# Minibinder design against Cucujiformia thymidylate kinase

The target is thymidylate kinase from Cucujiformia.

Target sequence: MNGLKRGALIVVEGVDRSGKSTQCRKLVESLKARNVNAALVTFPDRTTSTGGLIDKYLKQETHLCDEAIHLMFTANRWEKKAEMERLLKQGVTLVVDRYSYSGIVYSSVKKNMSVKWCQEPENGLLKPDLVLLLVLSEAEMVKRPNYGSEIYENREMQEKVAQAFRDLSEREKWEVVSADGGVEDVHKELLDKVIKKVSQVGTQPLHTLNFSS

Starting binder sequence: SDDDDDDEDEREILRKLARILQRLLQEYQERSDDGDDEYDEEVIEQLEKIIKQVERLIRRRSS

All structures and binding outcomes here are predictions, with no affinity measurements behind them.

## The target's K81–A82 patch

The first mutant is Y28F, judged like every mutant against the parent, the best design up to that point. Y28, in the binder's first helix, only grazes target K81 and A82. The mutation is predicted to be damaging. The mutant cannot be placed reliably on the target, so its contacts are unknown. Since only a hydroxyl is removed, that group may matter more than the light contact suggests.

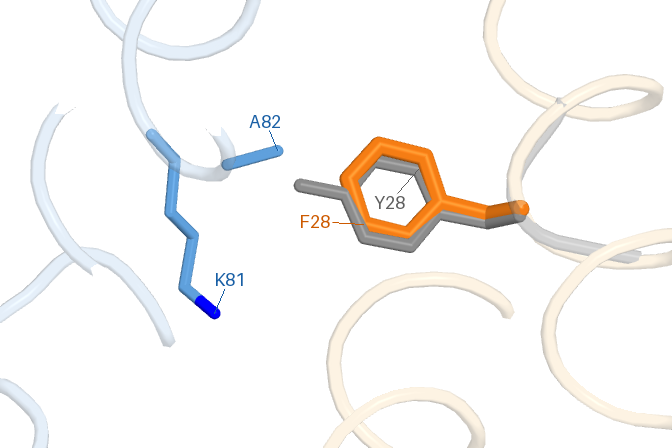
Y28F overlaid on the parent's pose near K81 and A82, with the old side chain gray, the new one orange and target residues blue. Each close-up shows one of several predicted models, with close polar atoms joined by dashes; the discussion ignores those that don't recur across predictions.

Y28I replaces the same lightly touching tyrosine with a branched aliphatic residue. This too is predicted to be damaging, and the binding mode is again uncertain. Both replacements lack the hydroxyl, which could serve a polar role at the interface edge or within the binder, though the contacts do not show one.

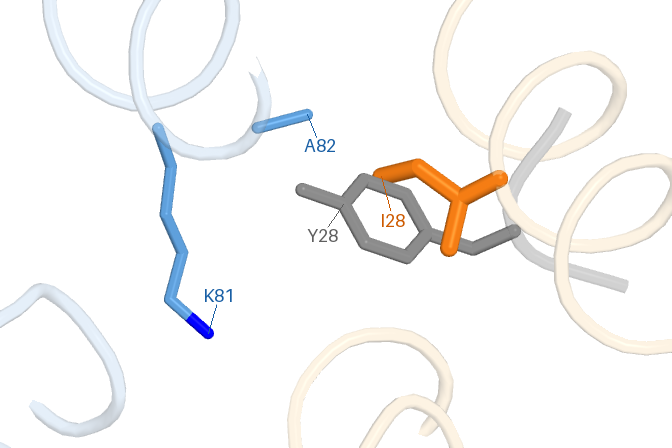
Y28I beside target K81 and A82.

## Nonpolar contacts along the binder's helices

L57Q alters a leucine in the binder's second helix that rests against target E67 and A68. The prediction is that it is damaging, with no dependable arrangement of the complex. An amide is probably a poor substitute for leucine against the alanine methyl and the nonpolar stem of the glutamate.

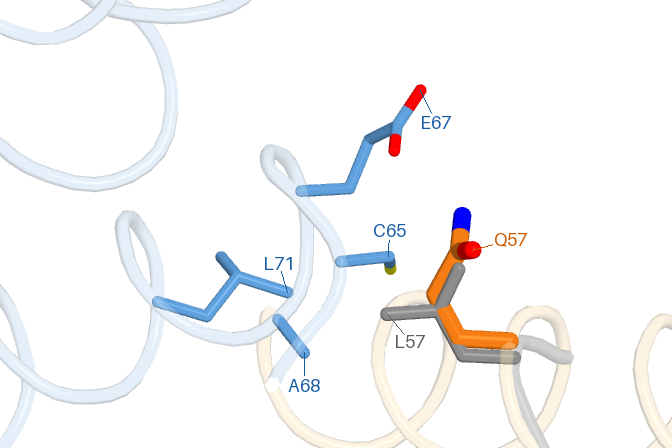
L57Q with target C65, E67, A68 and L71.

In the first helix, I13 lies against target L53 and L64, and I13E gives it a negative charge. The mutant is predicted to be damaging and has no well-defined docking. A likely reason is that a carboxylate between leucines gives up water without gaining a polar partner.

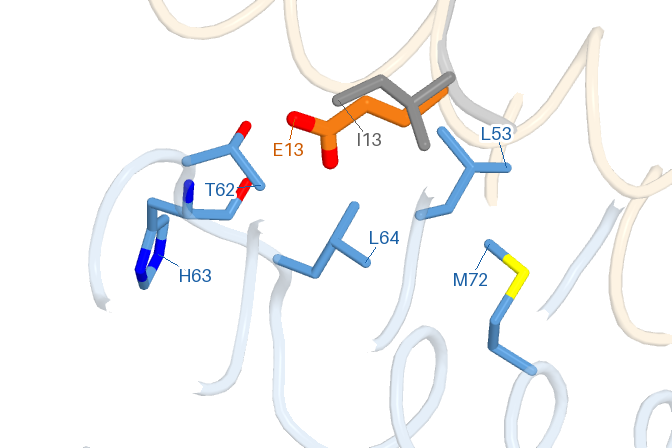
I13E overlaid on the parent's pose among target L53, T62, H63, L64 and M72.

I50T changes a second-helix isoleucine that contacts the rings of target W78 and P121. It is predicted to be damaging, and the model leaves the binder's position unresolved. Threonine keeps the branching but is shorter and more polar, so it presumably covers these rings less well.

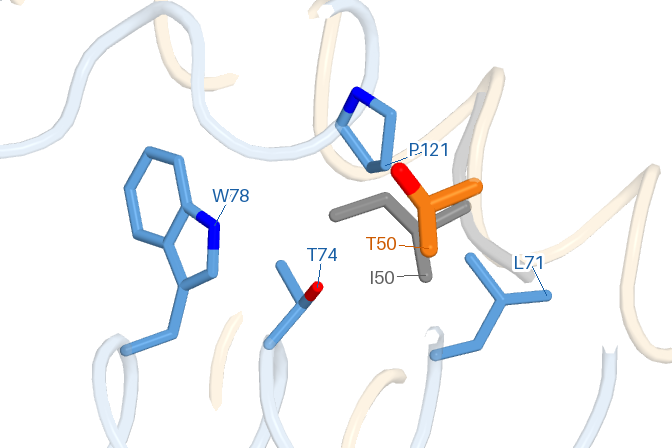
I50T with target L71, T74, W78 and P121.

## The target's H63 loop and W78 face

D6R reverses a charge near the start of the first helix, where D6 has no consistent contact with the target. The mutation is predicted to be advantageous, and this mutant becomes the parent. R6 reaches target H63, while binder I20 gains contact with target E79 and binder R61 with target C65. The longer side chain may extend the interface, and a positive charge could also ease repulsion within the binder's very acidic N-terminal stretch.

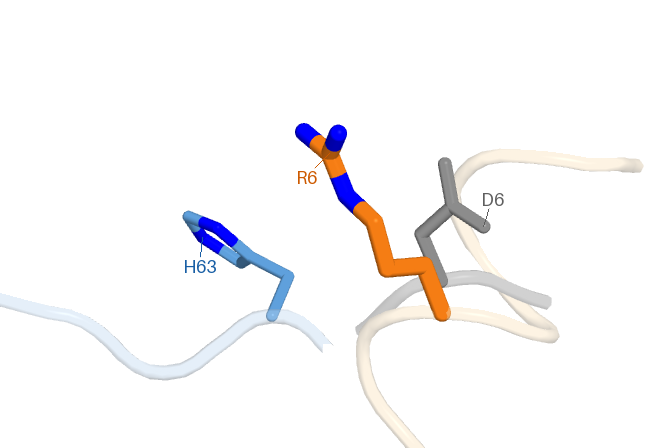
D6R beside target H63.

L47, in the second helix, leans on target W78, and L47V shortens it. The change is predicted to be damaging, leaving no trustworthy model of the complex. Valine may fall short of the indole ring, and it is also less favorable in a helix.

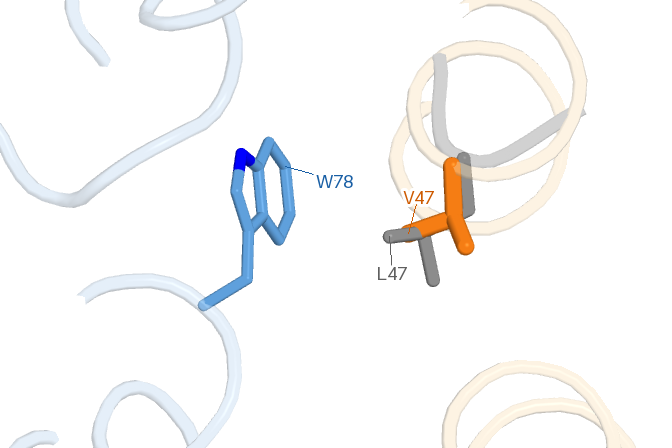
L47V beside target W78.

Q53L makes a second-helix glutamine hydrophobic at a spot where it just brushes target L71 and W117. The predicted effect is damaging. With the mutant's placement uncertain, the contacts offer no explanation, but nonpolar neighbors alone evidently do not make leucine a better choice.

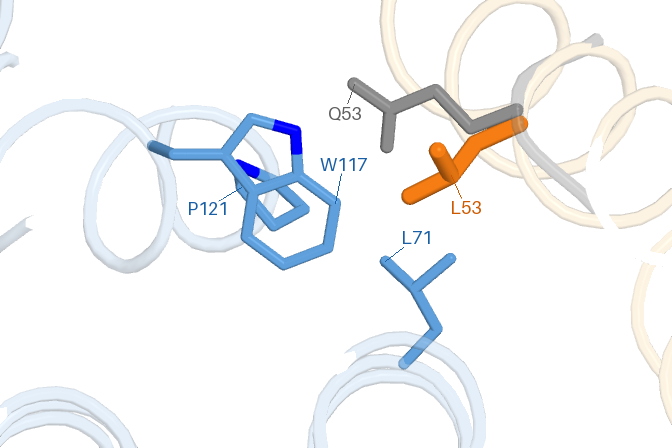
Q53L overlaid on the parent's pose near target L71, W117 and P121.

L47M gives the leucine on target W78 a longer, unbranched replacement. It is predicted to be severely damaging, and no convincing bound structure emerges. Valine and methionine are both hydrophobic, so the position seems to depend on leucine's particular shape.

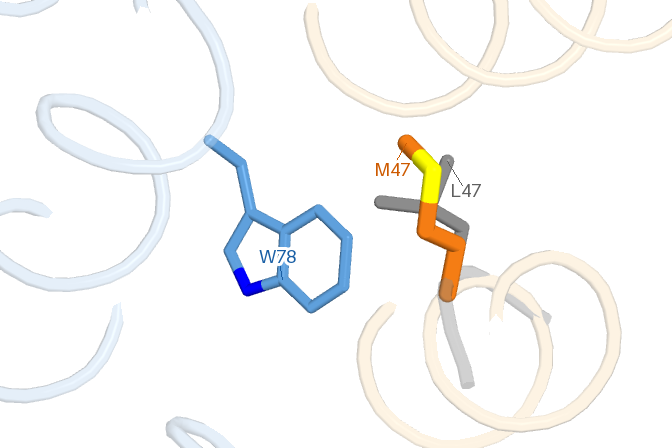
L47M beside target W78.

## Around target E120, E67 and C65

K49 in the second helix forms a salt bridge with target E120, and K49E reverses its charge. The mutant is predicted to be strongly damaging, with its orientation on the target undetermined. An attraction has probably become a repulsion between carboxylates.

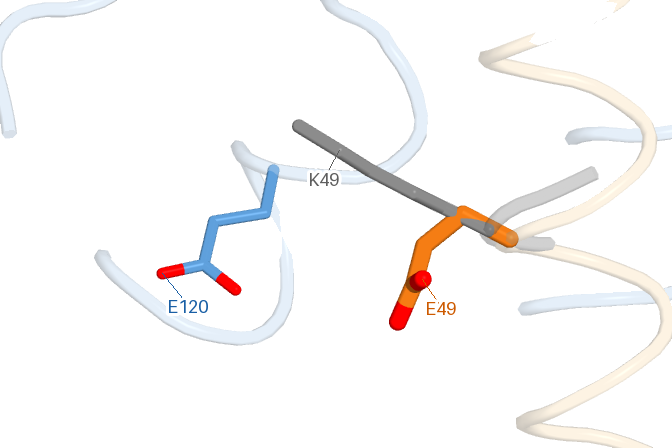
K49E beside target E120.

L57M puts a flexible, sulfur-containing side chain where leucine meets target E67 and A68. This is predicted to be highly damaging, and the complex cannot be modelled with confidence. Methionine preserves nonpolar character, so polarity alone is unlikely to account for this position's sensitivity.

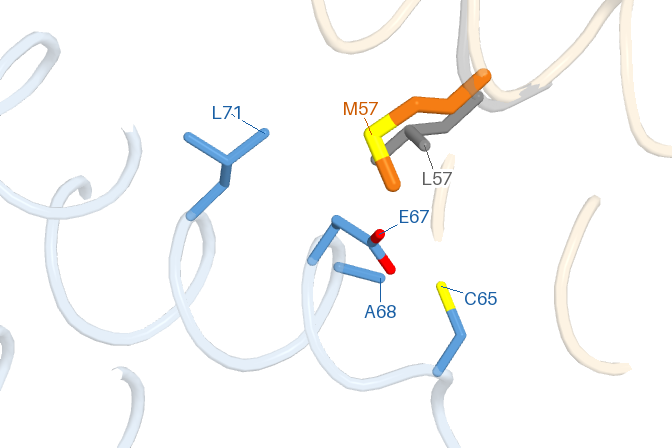
L57M with target C65, E67, A68 and L71.

L57V tries a shorter side chain at the same contact with target E67 and A68. It is also predicted to be severely damaging, without a reliable binding mode. Glutamine, methionine and valine all fall behind leucine, which suggests that its reach and branching matter together. Why the polar glutamine loses least is unexplained.

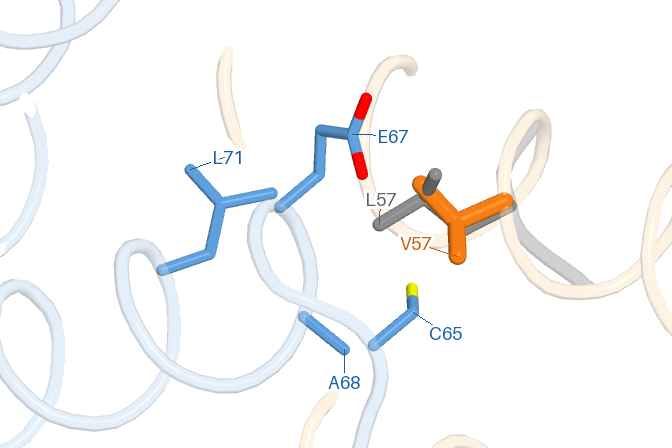
L57V with target C65, E67, A68 and L71.

E10Q neutralizes a first-helix glutamate that, in the parent, touches target L64 and hydrogen-bonds to the backbone of target C65. The mutation is predicted to be advantageous and joins D6R in the parent. Q10 keeps the hydrogen bond and now packs against C65 instead of L64, while binder R61 loses its contact with C65. A neutral amide may satisfy the backbone at a lower cost in shed water than a carboxylate.

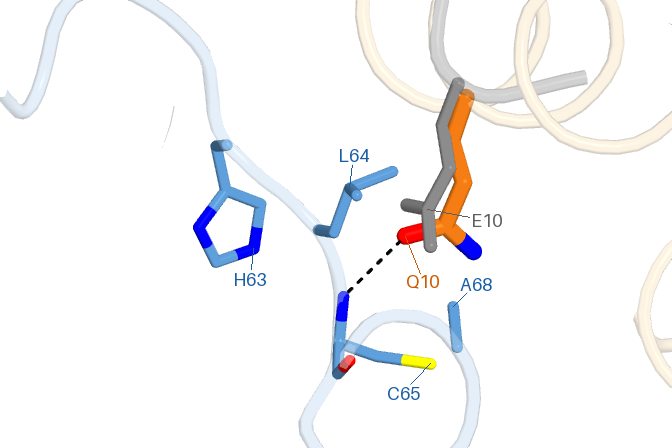
E10Q with target H63, L64, C65 and A68.

## Along target W78, K81 and L71

I50V trims one carbon from the isoleucine that spans target W78 and P121. The loss is predicted to be very damaging. V50 still meets P121 but no longer W78. Binder Q46 also loses its hydrogen bond to the backbone of target E120, although binder V54 gains contact with target L71. Threonine is similarly short, so both results fit a need for isoleucine's reach toward the tryptophan.

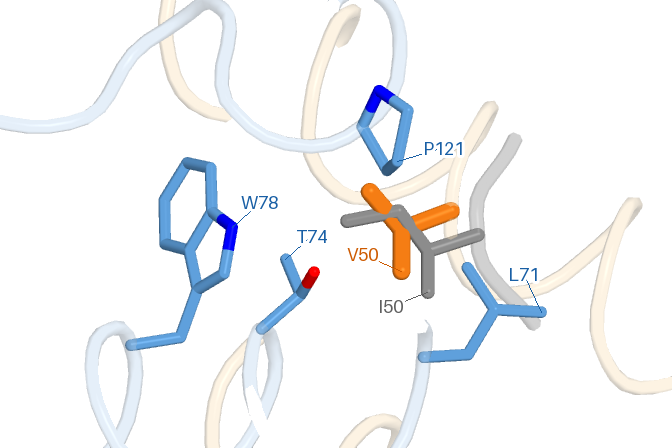
I50V with target L71, T74, W78 and P121.

V43S places a small polar residue in the second helix where valine sits against target W78. It is predicted to be highly advantageous and is carried into the parent. S43 stays in contact with W78 and adds a hydrogen bond to target K81, and binder V54 comes against target L71. The hydroxyl probably suits a spot where an aromatic surface borders a charged group. The V54 contact also appears with I50V, so by itself it is unlikely to explain the gain.

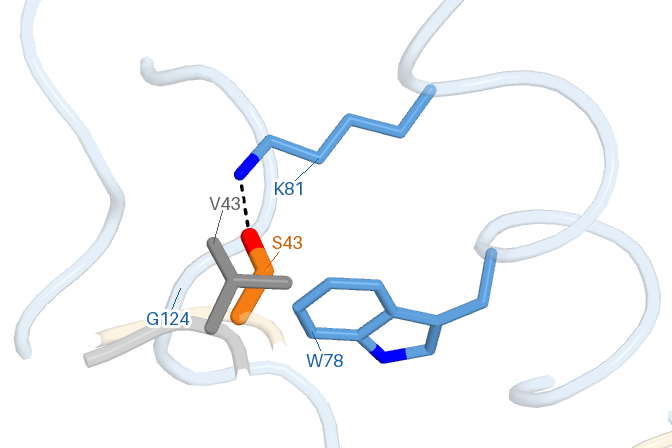
V43S with target W78, K81 and G124.

V54T swaps a methyl for a hydroxyl on the second-helix valine that now contacts target L71. The mutation is predicted to be tolerated, with essentially no change, and the parent keeps its valine. T54 only skims L71, which suggests that close packing here contributes little.

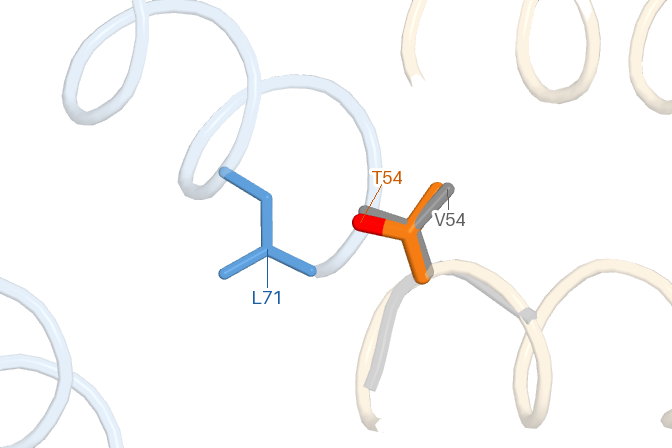
V54T beside target L71.

## The resulting complex

The best design overall is D6R/E10Q/V43S. It is predicted to bind far better than the starting binder, and its interface is modelled with confidence.

Final binder sequence: SDDDDRDEDQREILRKLARILQRLLQEYQERSDDGDDEYDEESIEQLEKIIKQVERLIRRRSS

In this model the loop between the binder's helices also takes part. Binder E38 and D40 form salt bridges with target K89 and K81, respectively, and binder Y39 rests on target A82. Nearby, binder E42 hydrogen-bonds to target T208. Neither the R6 contact with target H63 nor the K49 salt bridge with target E120 persists as a steady contact, so the explanations based on them are tentative.

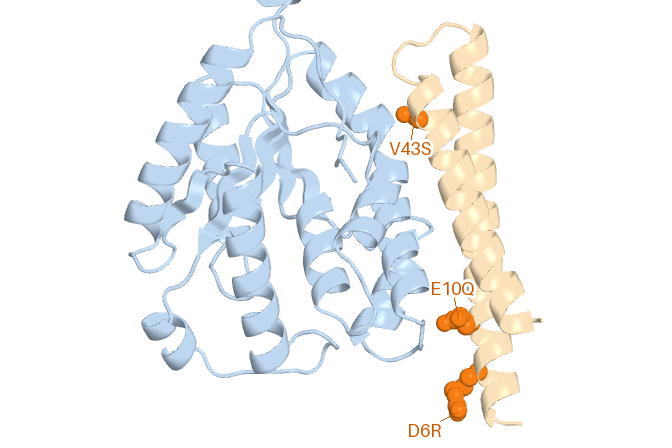
The whole final complex, with the target pale blue, the binder pale orange and the side chains that differ from the start as orange spheres.

## What this target wants from a binder

The predictions favor closely fitted aliphatic side chains at the center of the interface. Binder L47 and I50 cover target W78, with I50 also reaching P121. Binder L57 fits against target E67 and A68, and binder I13 against target L53 and L64. Binder L14, L17, I20, L21 and L24 continue the nonpolar face in the model, but their individual importance is untested.

At the margins, the predictions favor polar groups with a partner in reach: serine at binder position 43 for target K81, and glutamine at 10 for the backbone of target C65. They also prefer arginine to aspartate at binder position 6 and lysine to glutamate at 49. Position 54 accepts either valine or threonine.

The changes to avoid, on these predictions, are a negative charge at binder position 13 or 49, a shorter side chain at 47, 50 or 57, methionine at 47 or 57, and glutamine at 57. Light contact is no guarantee that a position is free to change, since binder Y28 and Q53 both fare better than the nonpolar replacements tried.